# Nanobody substitutions against a DUF2524 domain protein

The target was a DUF2524 domain-containing protein from Bacillota, and the sequence used may be just one domain of it.

Target sequence: MSCSSLKNRFEEMKNDGNLNFNDAITLYNDLQGSLDAHRMELVDLQAANETARAEHLEQHIQDGERMLAEIHKMTLS

The site was a largely helical surface, and the binder was a 116-residue nanobody, numbered sequentially along its chain rather than by an antibody scheme.

Starting design: EVQLVESGGGLVQAGGSLRLSCAASGSISSTSAIGWYRQAPGKQRVVVASIRRSGILDYSNSVKGRFTISRDNAKNTVYLQMNSLKPEDTAVYYCWLFSSSLRFYWGQGTQVTVSS

The two are predicted to dock like this:
């Protein structure tokens, strides 16, 4: 699942104004899975000296980490 | 790193009961949340039951009144008591743990098959 697809789900839940616990758990878990896969890909890109792709992927990782922090603050804390 | 191992799955007739267990490799007493989800073939995973750190329990509508989640902190084990089982409950069941370090962990799953 792409970062932009997960970002859309996150924004929809925020706009709804009523983020239920099970939906937050599901979204957090999906985001974590995507981030873990991206972190593995980042290691591969760095080993292959794919610097531009690695920098782009790092931005996606940072965006995802920001969303995880927000979900935690809003619902899982 | 926390490892989770599910057990207790199997084949059961509709109307029957099963109790799933989930053994954790570390302490579960300080987790932010712990619970179960299930995934049927070709379907998205669905959280069916959870326990928050506060002790609040959350169930999906499809299992309310039939399933009971509980935990034994001394044994680092989480349970799912499943009663009045229906064929629609057929799935692989995974326990999950949301740690105090804000990481989700999940196990390998245990198959539950409910025959009509």
């Amino acid at each position: 699942m792409s970062c932009s697809s997960l970002k859309n789900r996150f924004e929809e839940m925020k706009n709804d104004g009523n983020l239920n616990f099970n939906d937050a758990i599901t979204l957090y878990n999906d985001l974590q899975g995507s981030l873990d896969a991206h972190r593995m890909e980042l290691v591969d890109l760095q080993a292959a000296n794919e610097t531009a792709r690695a920098e782009h992927l790092e931005q996606h990782i940072q965006d995802g980490e920001r969303m995880l922090a927000e979900i935690h603050k809003m619902t899982l804390s | 790193e926390v490892q989770l191992v599910e057990s207790g799955g199997g084949l059961v007739q509709a109307g029957g009961s099963l109790r799933l267990s989930c053994a954790a490799s570390g302490s579960i007493s300080s987790t932010s949340a712990i619970g179960w989800y299930r995934q049927a073939p070709g379907k998205q995973r669905v959280v069916v039951a959870s326990i928050r750190r506060s002790g609040i329990l959350d169930y999906s509508n499809s299992v309310k009144g039939r399933f009971t989640i509980s935990r034994d902190n001394a044994k680092n084990t989480v349970y799912l008591q499943m009663n009045s089982l229906k064929p629609e409950d057929t799935a692989v069941y995974y326990c999950w743990l949301f740690s105090s370090s804000l990481r989700f962990y999940w196990g390998q799953g245990t198959q539950v098959t409910v025959s009509s």

In the starting model, the nanobody's CDR1 and CDR2 met the target's F21, with CDR2 also reaching N22. CDR3 lay along the target's I25, Y28, N29, Q32 and D36 and extended to H72 and L76, while framework residues touched N22, N29 and D30.

All structures and binding outcomes here are predictions, with no measured affinity behind them. Each candidate was built on, and compared with, the best design up to that point, called the reference.

## CDR1 and the CDR3 contacts along the helix

The first candidate combined A33→S with F104→W and ranked worse than the starting design. In the reference, A33 of CDR1 rested on the target's F21. F104 of CDR3 lay against the target's I25, Y28 and N29, with a backbone hydrogen bond to Q32. The variant could not be placed reliably on the target. A hydroxyl beside F21 or a bulkier ring against the helix may have fitted poorly, but the effects could not be separated.

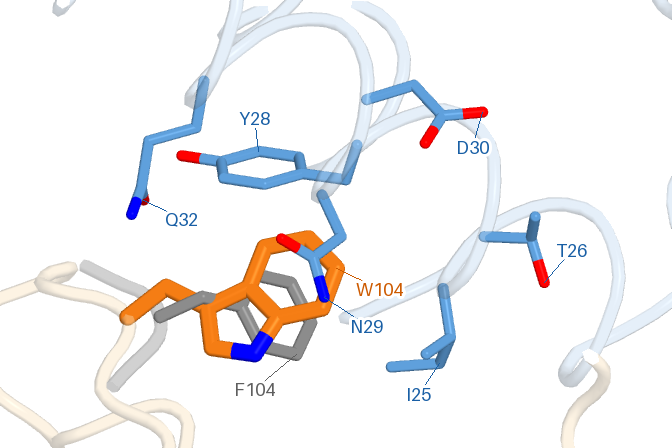
F104→W overlaid on the reference pose near target I25, Y28, N29 and Q32, with the old side chain gray, the new one orange and target residues blue. Here and below, any dashes link polar atoms that lie close in one sampled model; the discussion ignores those that don't recur across predictions.

Pairing R103→Y with F104→H was predicted to be deleterious. R103, in CDR3, had leaned on the target's Q32 and formed a salt bridge with D36, although it also sat near the positively charged R39. The pair removed that charge and put a more polar ring on the partly hydrophobic surface under F104. No dependable pose emerged.

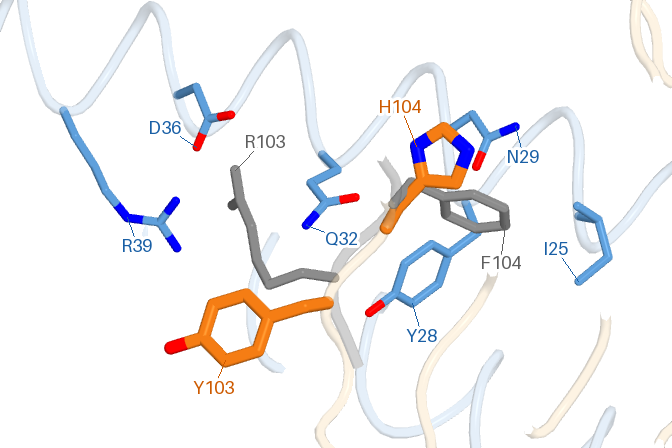
R103→Y and F104→H beside target I25, Y28, N29, Q32, D36 and R39.

R103→Y alone was predicted to be neutral, and the reference stayed unchanged. Tyrosine kept the contact with the target's Q32 and replaced the salt bridge to D36 with a hydrogen bond. Elsewhere, the binder's F98 lost touch with the target's H72. Relief from repulsion by R39 may have offset the weaker pairing with D36. The result also pointed to histidine at 104 as the likelier problem in the previous candidate.

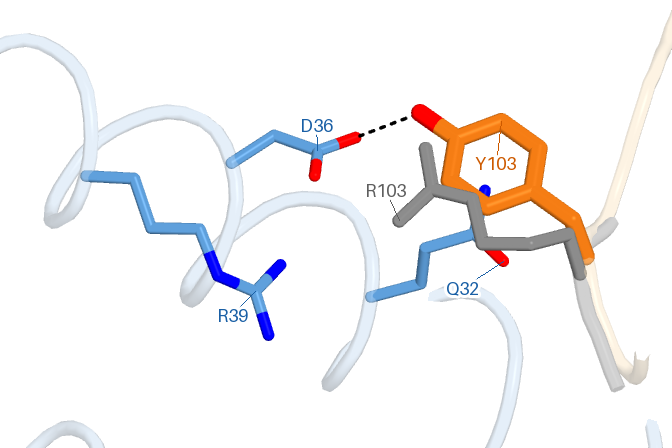
R103→Y with target Q32, D36 and R39.

The candidate carrying L102→D and R103→P was expected to be a weaker binder. L102 of CDR3 had touched the target's H72 and hydrogen-bonded to Y28 through its backbone. Aspartate brought a charge to that spot, while proline constrained the loop and could not pair with the target's D36. Either could explain why the modelled binding position became uncertain.

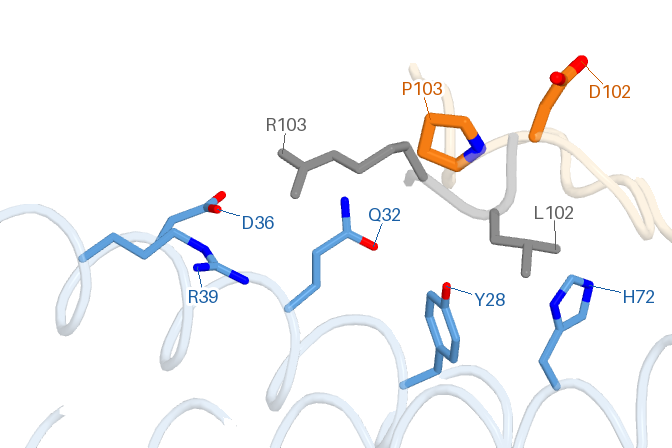
L102→D and R103→P near target Y28, Q32, D36, R39 and H72.

## CDR2 beside the target's F21

R52→Y together with L102→Y was inferior by the score. R52 of CDR2 had lain against the target's F21, and L102 against H72. Tyrosine can stack on such rings, but it needs room and a suitable angle. No credible complex was obtained to show whether either position offered them.

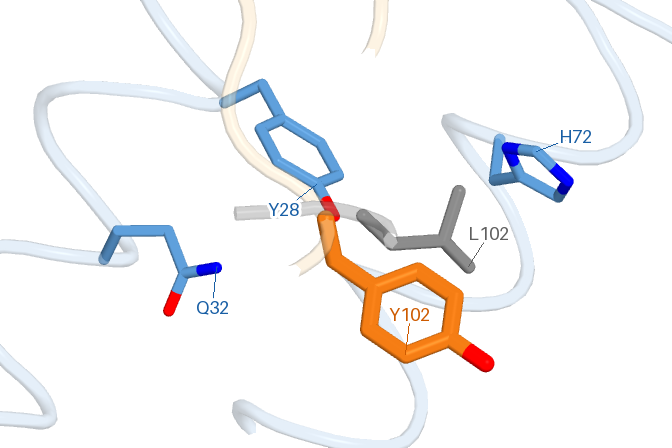
L102→Y near target Y28, Q32 and H72.

The single substitution D58→V was predicted to be damaging. D58, in CDR2, had also touched the target's F21. Valine might seem the more natural neighbor for a phenyl ring, yet the variant had no well-defined pose. The old contact did not explain this, though the aspartate may have helped shape the binder's own loop.

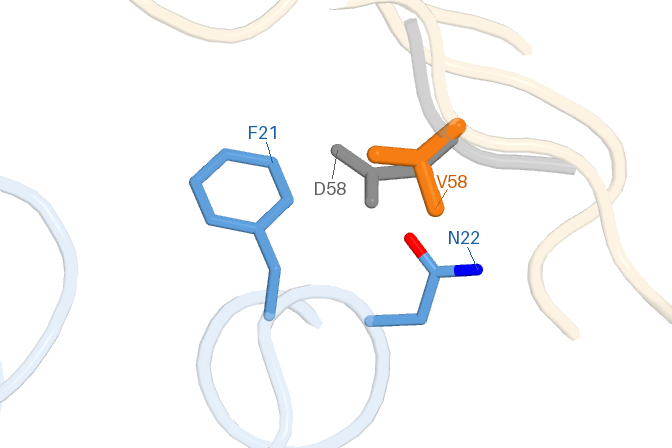
D58→V overlaid on the reference pose beside target F21 and N22.

Combining R52→S with R103→Y ranked worse, again without a trustworthy pose. Serine lacked both the charge of arginine and the long side chain that had reached the target's F21. Since tyrosine at 103 had been tolerated alone, the change at 52 was the likelier cause.

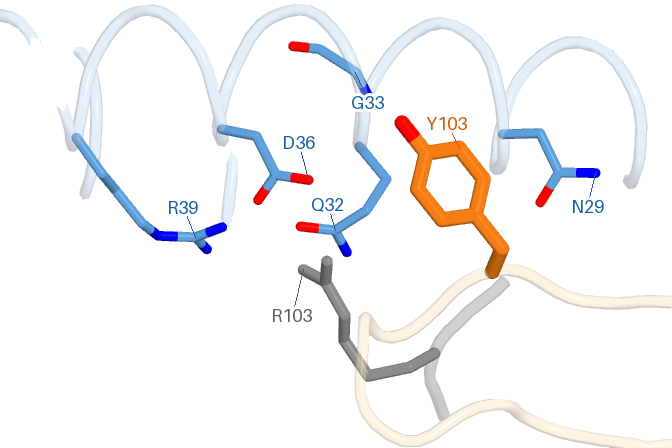
R103→Y near target N29, Q32, D36 and R39.

## The hydrophobic side chains of CDR3

A candidate with F98→L and F104→L was superior by the score and became the reference. F98 had contacted the target's Y28, H72 and L76, and leucine retained Y28 and L76. L104 gave up the target's I25 but stayed on Y28 and N29 and kept the backbone hydrogen bond to Q32. Smaller, still nonpolar side chains may have let CDR3 settle more comfortably despite the lost contacts. Neither substitution was tested alone.

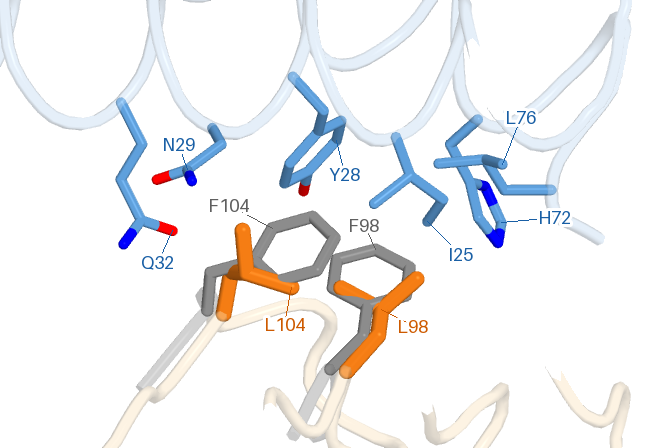
F98→L and F104→L against target I25, Y28, N29, Q32, H72 and L76.

On this background, W96→V with L102→H was predicted to be deleterious. W96, at the base of CDR3, had covered the target's I25, which the much shorter valine might not reach. Histidine also put a polar ring where leucine had met the target's H72. With the pose unresolved, neither explanation could be confirmed.

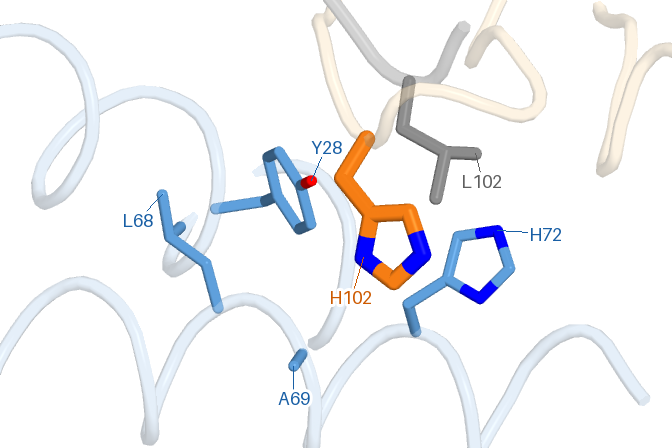
L102→H near target Y28, L68, A69 and H72.

## CDR2 and CDR3 around the target's C-terminal helix

R52→L on its own ranked far worse and left no convincing placement. Arginine's steady contact had been with the target's F21, a ring that leucine should suit chemically. Hydrophobic packing alone therefore did not account for the result, suggesting that the length or polar tip of arginine mattered.

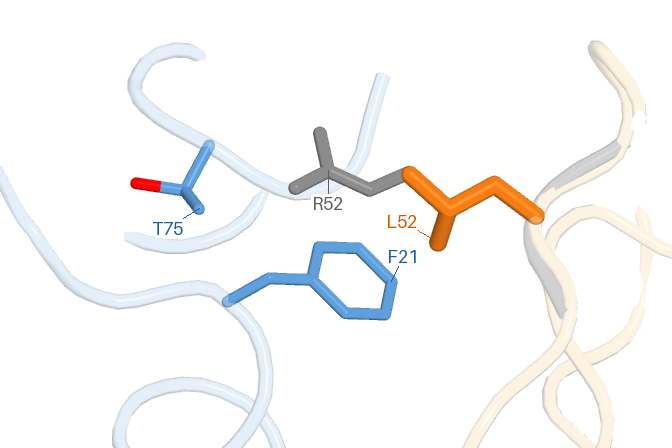
R52→L overlaid on the reference pose near target F21 and T75.

The candidate with L57→I and L102→A was expected to be a much stronger binder, and both substitutions were carried forward. Position 57, in CDR2, had no persistent target contact before or after. A102 preserved the backbone hydrogen bond to the target's Y28 and the contact with H72.

The larger changes occurred elsewhere. The binder's S32 came to rest on the target's H72 and T75, and R52 gained a hydrogen bond to the backbone of the target's M74. Meanwhile the binder's R45 left the target's N29, and D58 left F21. A smaller residue at 102 may have let the nanobody shift toward the C-terminal helix, although an indirect effect of I57 could not be excluded.

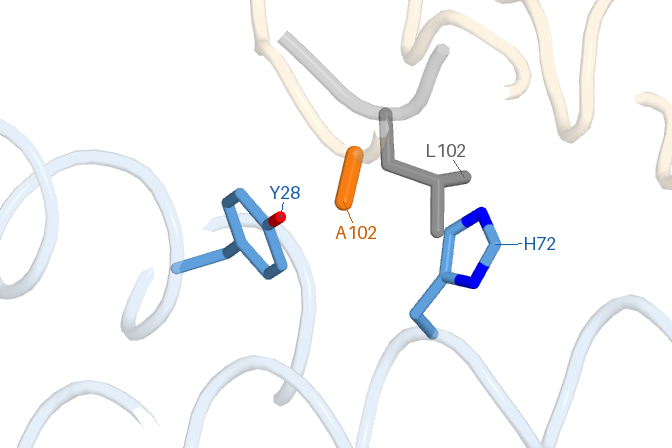
L102→A beside target Y28 and H72.

R53→I was predicted to be advantageous and gave the next reference. This CDR2 arginine had only grazed the target's T75, whereas isoleucine packed against it. The neighboring binder residue S54 gained hydrogen bonds to the T75 backbone, including one from its own backbone, and contact with the target's L76. A shorter, uncharged side chain apparently allowed the loop to approach more closely.

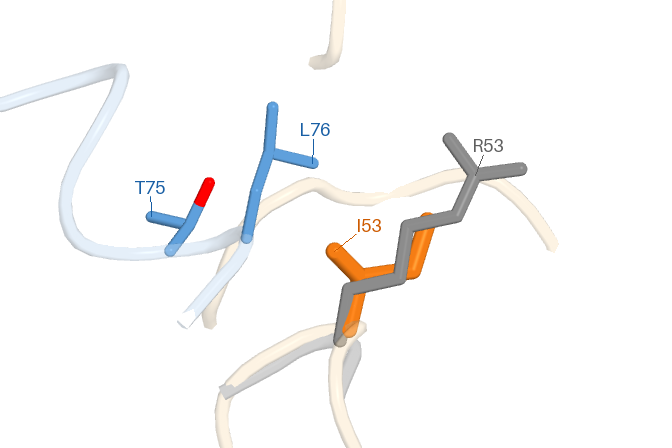
R53→I with target T75 and L76.

Far inferior by the score was the pairing of R52→I with W96→L. In the reference, R52 now lay against the target's F21 and T75 and hydrogen-bonded to the M74 backbone, a bond that an isoleucine side chain cannot make. Leucine at 96 offered less surface to the target's I25. No reliable pose remained. This agreed with the earlier replacements of R52, but the share due to position 96 was unknown.

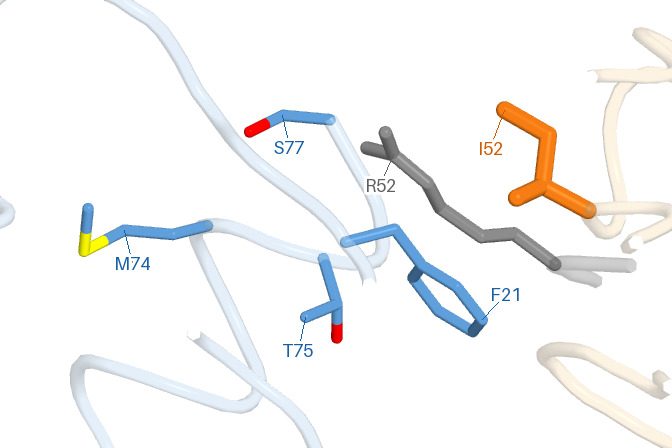
R52→I near target F21, M74, T75 and S77.

I53→Q was predicted to be tolerated, ranking about level with the reference, so isoleucine was retained. Glutamine touched the target's T75 and L76 and added a hydrogen bond to T75. In exchange, the binder's S54 lost its L76 contact and part of its hydrogen bonding to the T75 backbone. These changes seemed to cancel, indicating that position 53 did not have to be hydrophobic.

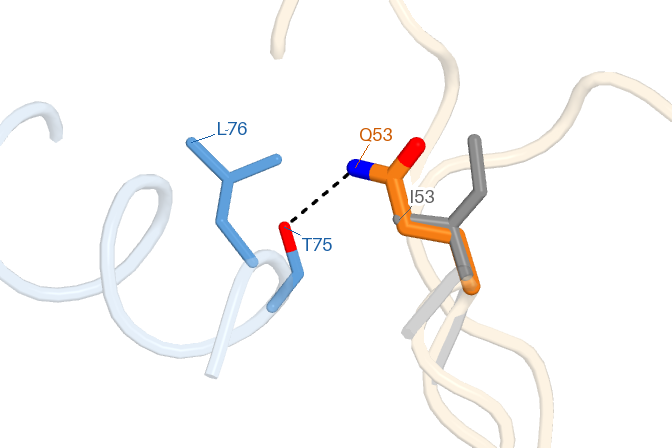
I53→Q with target T75 and L76.

A102→I ranked worse than the reference. Isoleucine kept the backbone hydrogen bond to the target's Y28 and the contact with H72, and added packing against Y28, L68 and A69. The binder's R45 also regained a salt bridge with the target's D30. The extra contacts did not explain the decline, but a branched side chain may have held the nanobody in a less favorable position. This single substitution supported a preference for a small residue at 102.

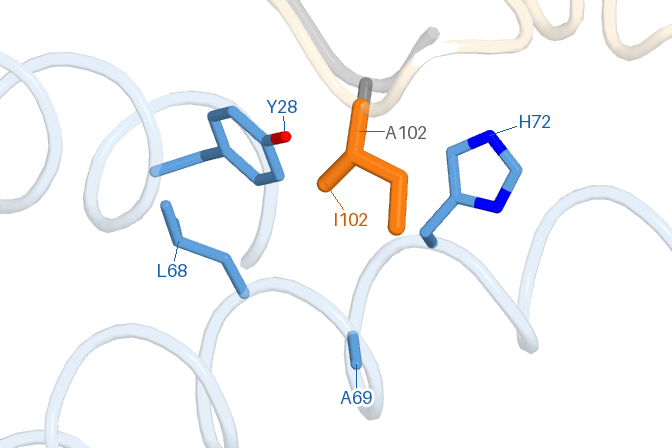
A102→I among target Y28, L68, A69 and H72.

R52→E combined with Y59→M was predicted to be severely damaging, and the variant had no dependable pose. Glutamate reversed the charge beside the target's F21 and T75 and could not donate arginine's hydrogen bond to the M74 backbone. Y59, in CDR2, had only brushed the target's N22. Position 52 was thus the likelier cause, though methionine may also have disturbed the loop.

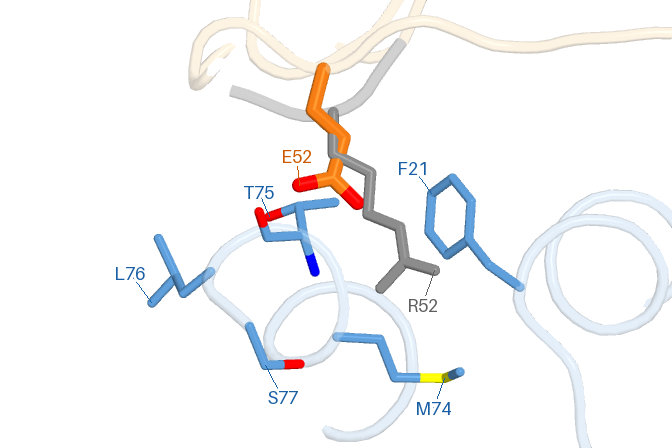
R52→E overlaid on the reference pose near target F21, M74, T75, L76 and S77.

## The interface as a whole

The best design carried R53→I, L57→I, F98→L, L102→A and F104→L. It ranked far better than the start, and its interface was predicted with confidence.

Final design: EVQLVESGGGLVQAGGSLRLSCAASGSISSTSAIGWYRQAPGKQRVVVASIRISGIIDYSNSVKGRFTISRDNAKNTVYLQMNSLKPEDTAVYYCWLLSSSARLYWGQGTQVTVSS

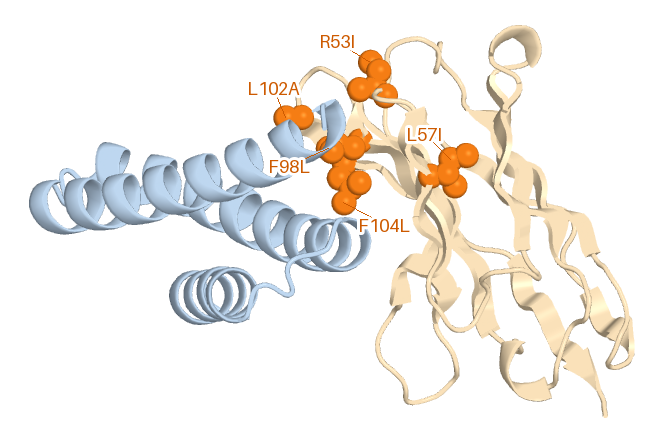
The final complex, with the target pale blue, the binder pale orange and side chains that differ from the start shown as orange spheres.

The predictions favored arginine at binder position 52, spanning the target's F21 and T75 and bonding to the M74 backbone. Every candidate that replaced it ranked worse. At 53 they favored an uncharged residue against the target's T75, with isoleucine and glutamine about equal. In the final model, the binder's S54 bonded to the T75 backbone, I56 touched S77, and S32 and S99 bonded to H72. On the other side, the binder's A33, V47 and S50 covered the target's F21 and N22.

In CDR3, the predictions favored leucines at 98 and 104, taken as a pair, against the target's Y28, and a small residue at 102 between Y28 and H72. The backbone hydrogen bonds from 102 to Y28 and from 104 to Q32 persisted from start to finish. Position 103 accepted arginine or tyrosine as a partner for the target's D36. W96 on the target's I25 appeared worth keeping, though it was never changed alone.

The predictions argued against replacing R52, putting valine at 58 or adding bulk at 102 and, less directly, against tryptophan or histidine at 104. A close fit of the loops appeared to matter more than extra side-chain contact.